# Nanobody designs against biotin carboxyl carrier protein

The target is a bacterial biotin carboxyl carrier protein of acetyl-CoA carboxylase: MADKKKETDVKKVRELVEMMKENDLVEIEIVDGENKILLKRPQPTQPVVNQVPMPAAPAAPQAPAPQAAAPAPAQAEAAPAQDEGLDEIIAPMVGTFYTAPSPDSDPYVKVGSKVDPDTVVCIVEAMKVMNEIKAETTGTIVEVLRKAGEAVEYGQPLFKVKPD

The starting nanobody, numbered sequentially along its chain: QVQLQESGGGLVQAGGSLRLSCATSTHSFSIRSMAWFRQAPGKEREFVAVLNTLNGRTDYANSVKNRFTISRDNAKNTVYLQMNSLKPEDTAVYYCAALTKNFRSVRPSRYGNWGQGTQVTVSS

In silico complex, binder last:
């Protein structure tokens, strides 16, 4: 009888569910050759002190069709102040931006400083670890885009560099 | 080394649209920028568009602004170039490029990782 096999499987599943309840298991997976049984329970939610980034931000630019209003900033910005050909050094991690190795030290670089790929240009502090950020390119610093103590996100521009 | 594979090129009439795709290798998490360049016959390779893979910010060459859109699908490790309102001047071999260093550039010489190229031909 076809239902005999299904009834056996249901009994096995019920036993596994009971075992999961008794042992507070969240997931159980049984692999028997070609057969695989996977049971999952909802995980308890841990209180997340800060899944939200510290500096709250900005209206996400989630693309609502937003730019339905794509009112061209082009009006003012298309004016011309284009930095064509400049490179941007970007943040490789989330953290706090600092221009110097300590509050009492001079900044690593400033506008007009020449850099090579190994030149340290700033620190990004993450989880109390100070990470030295190298330029990774050759050129001259044209602009420092962040202030010391500012939070930075992945990929956020930190410096503009005029390449050699 | 990151490997890049372009697809989606072809022949299209002026005013038409194409979408190019660039799939990346399994080391895609090291990529900081993805860019599209193009090279018409007898010309140097020129910048088309760039995407910051860490935060999704984009930039475009003036000649394609408002007609082309670069985007990505994180689940597929694929970057796209949607090309609308195509003109015969857009005829070129289109190249996908990747930069694994922590800077953004519009210069071909800064990119060390390139695809093989895909031909886009726009007939008048």

All structures and binding changes described here are computed by a model, not measured.

## Leu54 to Asn

Leu54, in the nanobody's CDR2, rests against the target's Tyr154 and Gly155. Changing it to Asn is predicted to diminish binding sharply, and no reliable pose emerges. Asn is similar in size but polar, so this spot probably prefers a hydrocarbon side chain.

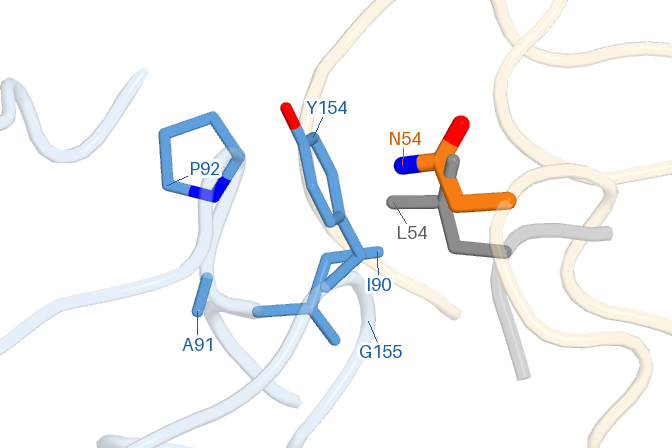
Leu54 to Asn near Tyr154 and Gly155, with the old side chain gray, the new one orange and target residues blue. Only one of the repeated predictions is pictured each time, with dashes for its possible hydrogen bonds; the description keeps to bonds found in a majority of the models.

## Asn55 to Ser and Asn102 to Ile

CDR2's Asn55 hydrogen-bonds to the target backbone at Tyr154 and Gly155. CDR3's Asn102 pairs with the backbone of the target's Ile90, touches Pro92 and hydrogen-bonds to Glu136. With Ser and Ile in their places, predicted binding is much weaker. The complex cannot be placed reliably, and either substitution could be responsible.

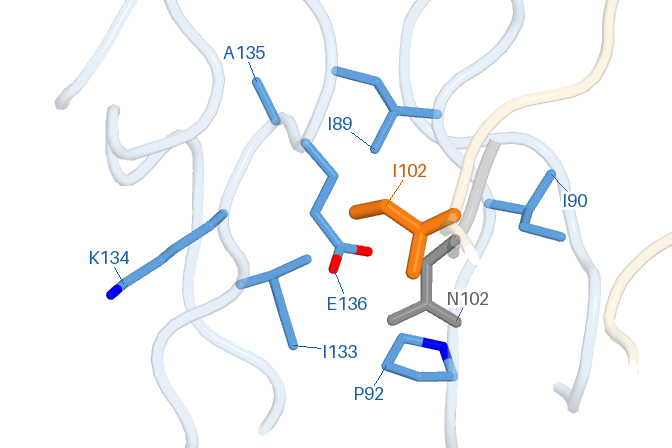
Asn102 to Ile, overlaid on the earlier pose, near target Ile90, Pro92 and Glu136.

## Arg32 to Tyr

Arg32, in CDR1, only grazes the target's Ile90. Tyr here is predicted to diminish binding and leaves the pose uncertain. So marginal a contact does not explain the loss.

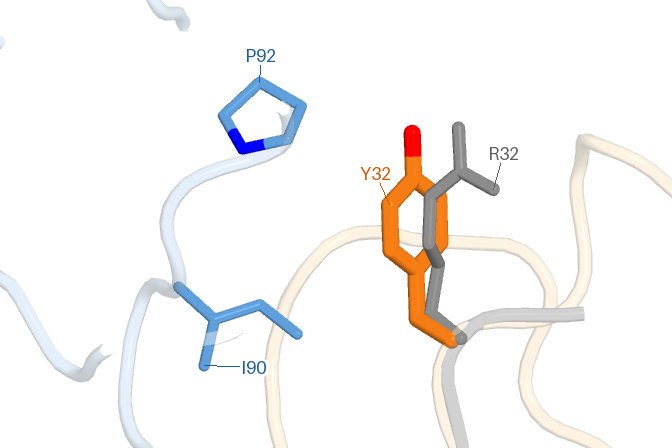
Arg32 to Tyr, overlaid on the earlier pose, near target Ile90 and Pro92.

## Asn55 to His and Ser105 to His

This design puts His at both Asn55, which bonds to the target's Tyr154–Gly155 backbone, and CDR3's Ser105, which hydrogen-bonds to the target's Asp87. Predicted binding is far weaker, with no dependable pose. The rings may not reproduce the original hydrogen-bond geometry, though their effects cannot be separated.

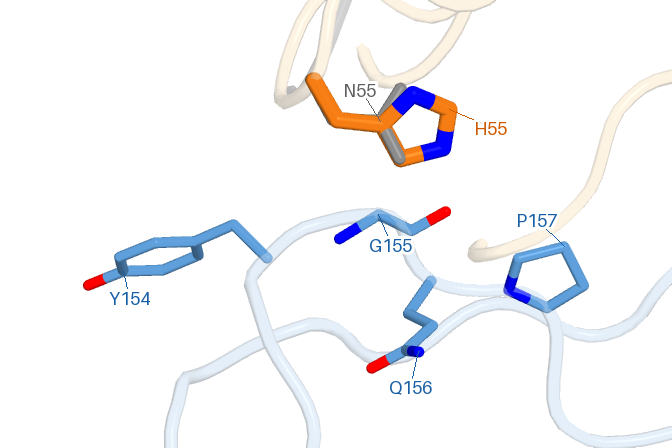
Asn55 to His, overlaid on the earlier pose, beside target Tyr154 through Pro157.

## Asn102 to Ile

Now Ile alone replaces Asn102, which contacts the target's Ile90, Pro92 and Glu136. It is predicted to diminish binding greatly, and the model settles on no pose. This substitution would therefore suffice to explain the earlier result with Ser55. Ile cannot make the side-chain hydrogen bond to Glu136, and its branching may disturb the backbone pairing.

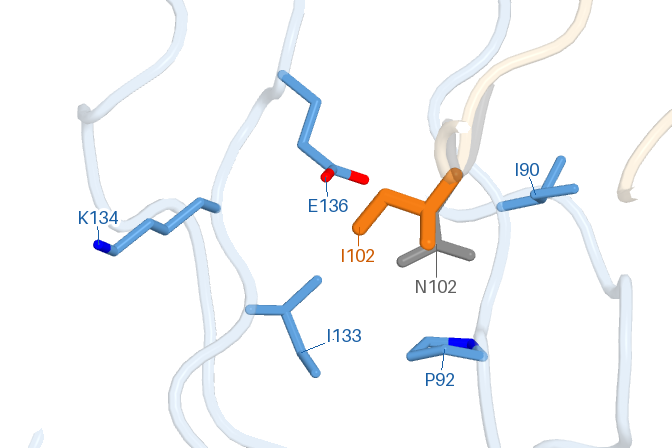
Asn102 to Ile, overlaid on the earlier pose, among target Ile90, Pro92, Lys134 and Glu136.

## Asn55 to Arg

Arg takes over from Asn55 and its hydrogen bonds to the target's Tyr154 and Gly155. Predicted binding is much weaker, and the docking is unresolved. Arg can donate hydrogen bonds too, but its reach probably suits this nearby backbone less well than a short amide does.

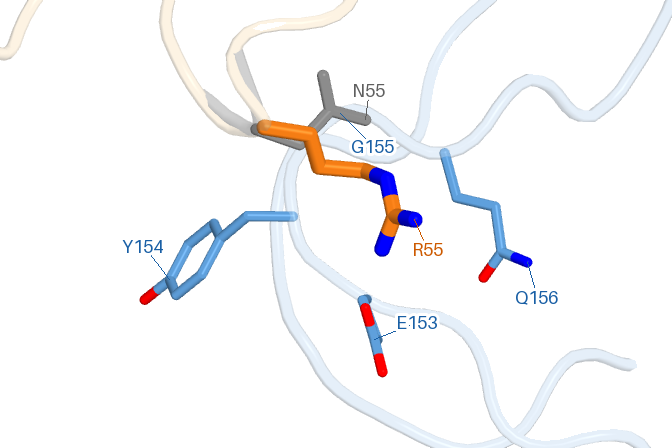
Asn55 to Arg, overlaid on the earlier pose, beside target Glu153 through Gln156.

## Asn52 to Ala

Asn52, also in CDR2, hydrogen-bonds to the backbone of the target's Gly155. Trimming it to Ala is predicted to diminish binding severely. No trustworthy pose remains, perhaps because the amide both holds the target and helps shape CDR2.

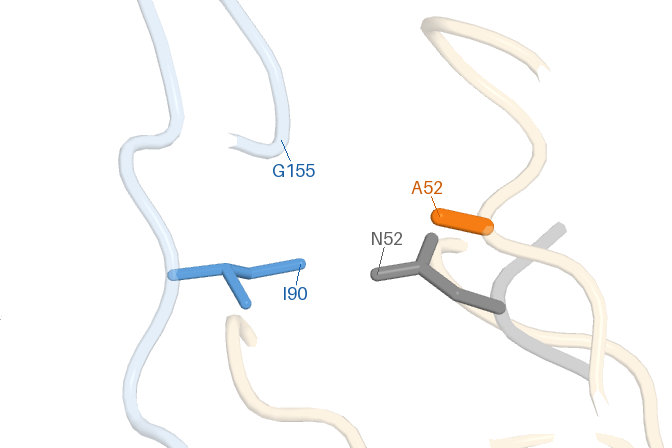
Asn52 to Ala near target Ile90 and Gly155.

## Arg32 to Ile

Ile replaces Arg32, which just brushes the target's Ile90. Predicted binding is weaker, and the placement is doubtful. Both Tyr and Ile remove a positive charge, which could matter against this acidic target, but the contacts do not establish that.

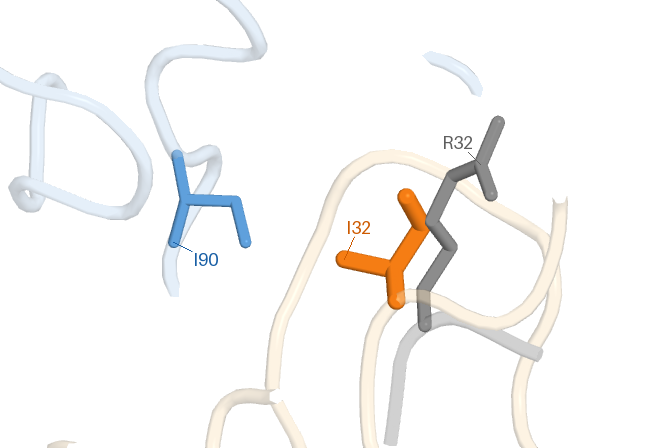
Arg32 to Ile near target Ile90.

## Phe103 to Ile

Phe103, in CDR3, lies against the target's Asp87, Glu136 and Thr137. Substituting Ile is predicted to boost binding, and this design becomes the current lead. Ile103 keeps Glu136 and Thr137 but no longer reaches Asp87, while the nanobody's Arg107 loses a hydrogen bond to the target's Gly85 backbone. Contacts alone do not explain the gain; a compact, beta-branched residue may better suit this stretch, which pairs with a target strand.

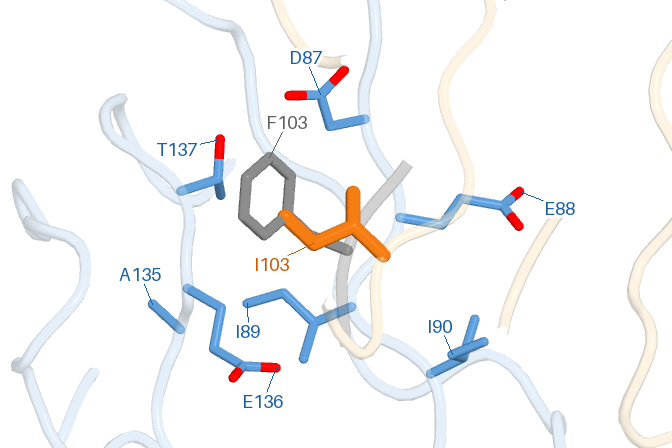
Phe103 to Ile among target Asp87, Glu136 and Thr137.

## Asn55 to Phe

With Ile103 carried forward, Phe replaces Asn55 at the target's Tyr154–Gly155 loop. Predicted binding is far weaker than for the current lead, with no convincing pose. A phenyl ring cannot make the amide's hydrogen bonds, which is the likely cost.

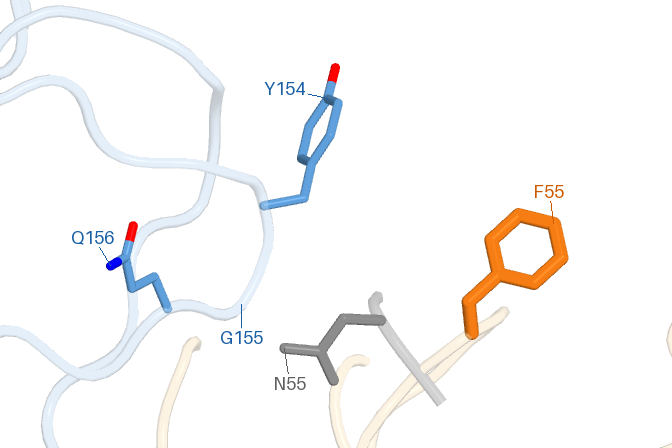
Asn55 to Phe, overlaid on the earlier pose, beside target Tyr154, Gly155 and Gln156.

## Ser105 to Val

Ser105 offers its hydroxyl to the target's Asp87. Val in its place is predicted to diminish binding greatly, and the complex is poorly defined. Presumably the carboxylate loses a hydrogen-bond partner and faces methyl groups instead.

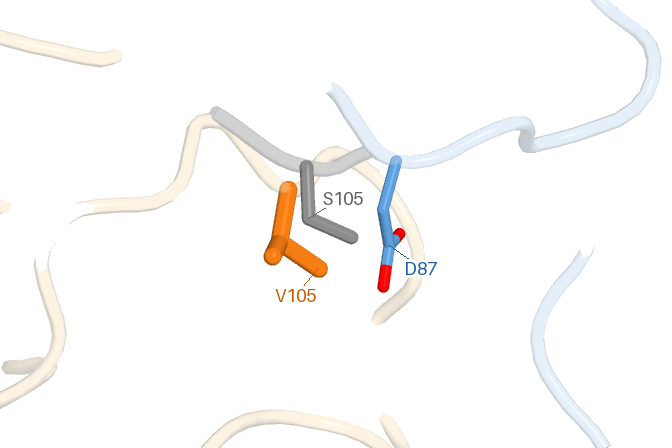
Ser105 to Val beside target Asp87.

## Asn55 to Tyr and Arg104 to His

Asn55 bonds to the target's Tyr154–Gly155 backbone, while CDR3's Arg104 pairs backbone to backbone with the target's Glu88 and leans against it. With Tyr and His respectively, predicted binding is weaker.

The pose shifts. Tyr55 touches the target's Ile90, Tyr154 and Gly155 without the old hydrogen bonds, and His104 keeps only the backbone pairing. The nanobody's Asn52 and Leu54 both lose Gly155. The added packing apparently does not repay these losses, though neither substitution is isolated.

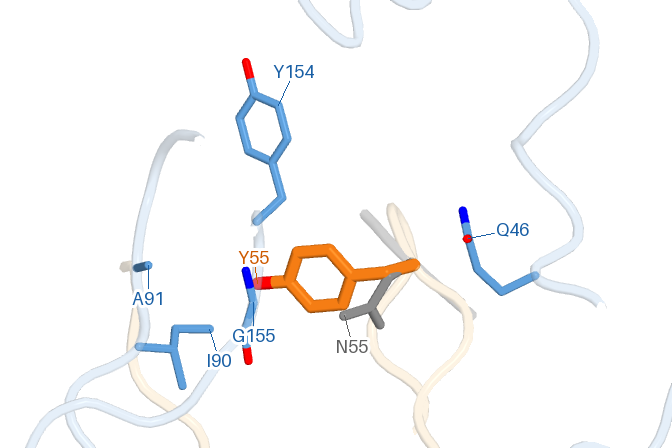
Asn55 to Tyr, with the old binder overlaid on the new pose, near target Ile90, Tyr154 and Gly155.

## Ile103 to Val and Ser105 to Gly

Ile103, against the target's Glu136 and Thr137, shrinks to Val, and Ser105, bonded to Asp87, becomes Gly. Together they are predicted to diminish binding sharply, leaving no credible pose. The missing hydroxyl, reduced packing or a floppier CDR3 could each contribute.

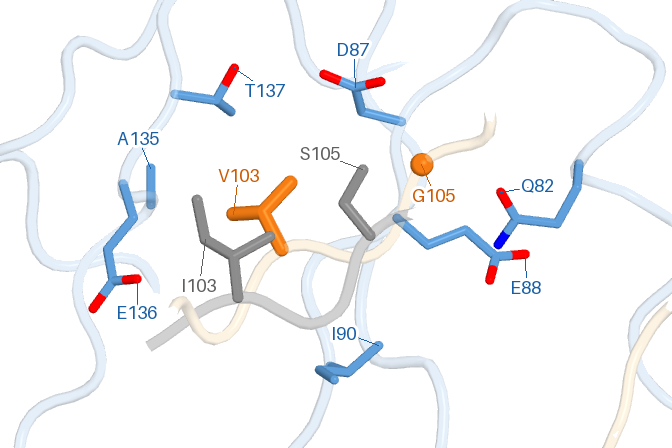
Ile103 to Val and Ser105 to Gly near target Asp87, Glu136 and Thr137.

## Arg104 to Trp

Trp replaces Arg104, which packs against the target's Glu88 and pairs with its backbone. Predicted binding is stronger, making this the current lead. The pose shifts, but Trp104 retains both contacts. A positive charge here is evidently dispensable, and the broad indole may cover Glu88 better than a flexible Arg does.

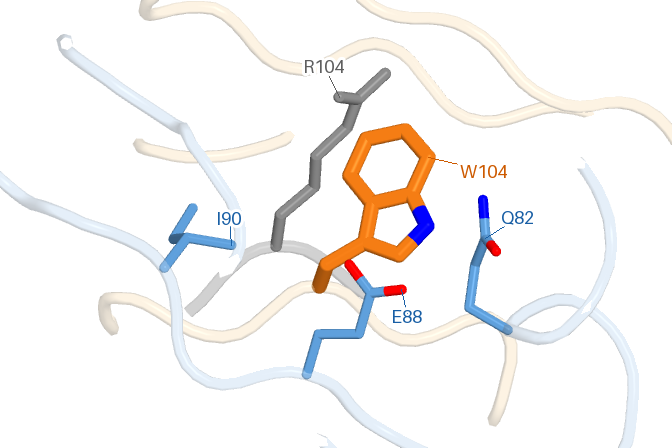
Arg104 to Trp near target Gln82, Glu88 and Ile90.

## Asn52 to Gly and Arg57 to Gly

In the current lead, now carrying Ile103 and Trp104, Asn52 bonds to the target's Gly155 backbone and CDR2's Arg57 forms a salt bridge with Glu88. When both become Gly, predicted binding is much weaker and the pose is undetermined. Two polar contacts are removed and CDR2 probably loosens. Given the Ala52 result, losing Asn52 might be enough.

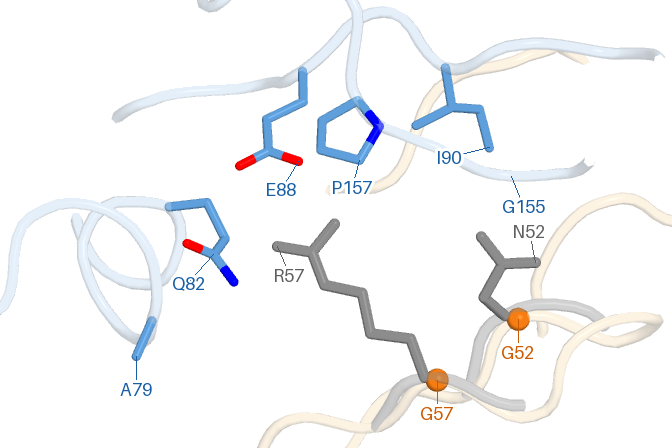
Arg57 to Gly and Asn52 to Gly, overlaid on the earlier pose, near target Glu88, Ile90 and Gly155.

## Leu54 to Ile and Ser105 to Thr

Leu54, against the target's Tyr154 and Gly155, becomes Ile, and Ser105, bonded to Asp87, becomes Thr. The pair is predicted to boost binding, and both are kept.

In a shifted pose, Ile54 touches only Tyr154, while Thr105 preserves the Asp87 hydrogen bond and adds packing there. Thr resembles Val in shape, so the contrast supports a role for the hydroxyl. Neither substitution can be credited alone.

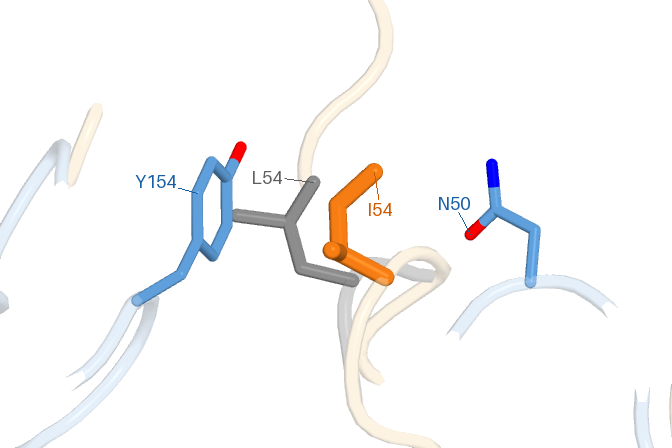
Leu54 to Ile, with the old binder overlaid on the new pose, near target Asn50 and Tyr154.

## What this target wants from a binder

The best design carries Ile54, Ile103, Trp104 and Thr105. Its modelled interface is well defined, and predicted binding is far stronger than at the start.

Its sequence: QVQLQESGGGLVQAGGSLRLSCATSTHSFSIRSMAWFRQAPGKEREFVAVLNTINGRTDYANSVKNRFTISRDNAKNTVYLQMNSLKPEDTAVYYCAALTKNIWTVRPSRYGNWGQGTQVTVSS

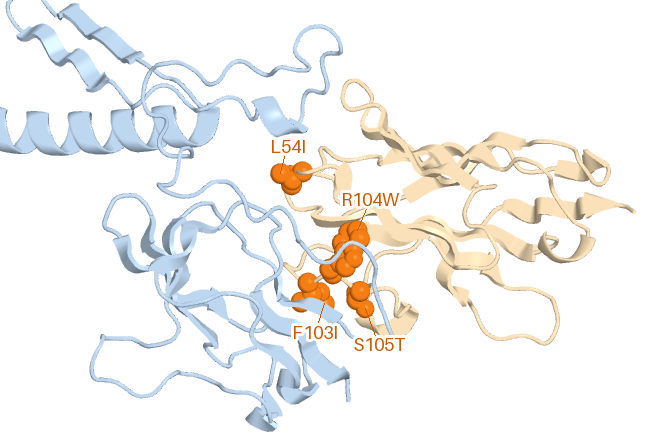
The final complex, with the target pale blue, the nanobody pale orange and side chains that differ from the start as orange spheres.

The predictions favor a CDR3 that runs along the target's Asp87–Ile90 strand, pairing backbones at nanobody positions 102 and 104. They favor an amide at 102 for Glu136, a branched hydrophobe such as Ile at 103 against Glu136 and Thr137, a broad ring at 104 over Glu88, and a small hydroxyl side chain at 105 for Asp87.

Arginines complement this acidic surface. In the final model, the nanobody's Arg57 forms a salt bridge with Glu88, and Arg107 and Arg110 do so with Asp87, although none is tested alone.

At the target's Tyr154 loop, the predictions favor an aliphatic residue at nanobody position 54 and Asn at 55 for the backbone. They also favor keeping Arg32, which ends up hydrogen-bonded to Tyr154, and Asn52, even though its Gly155 bond is absent from the final model.

The substitutions to avoid, by these predictions, are those that remove the amides at 52, 55 or 102, the hydroxyl at 105 or the nonpolar character of 54.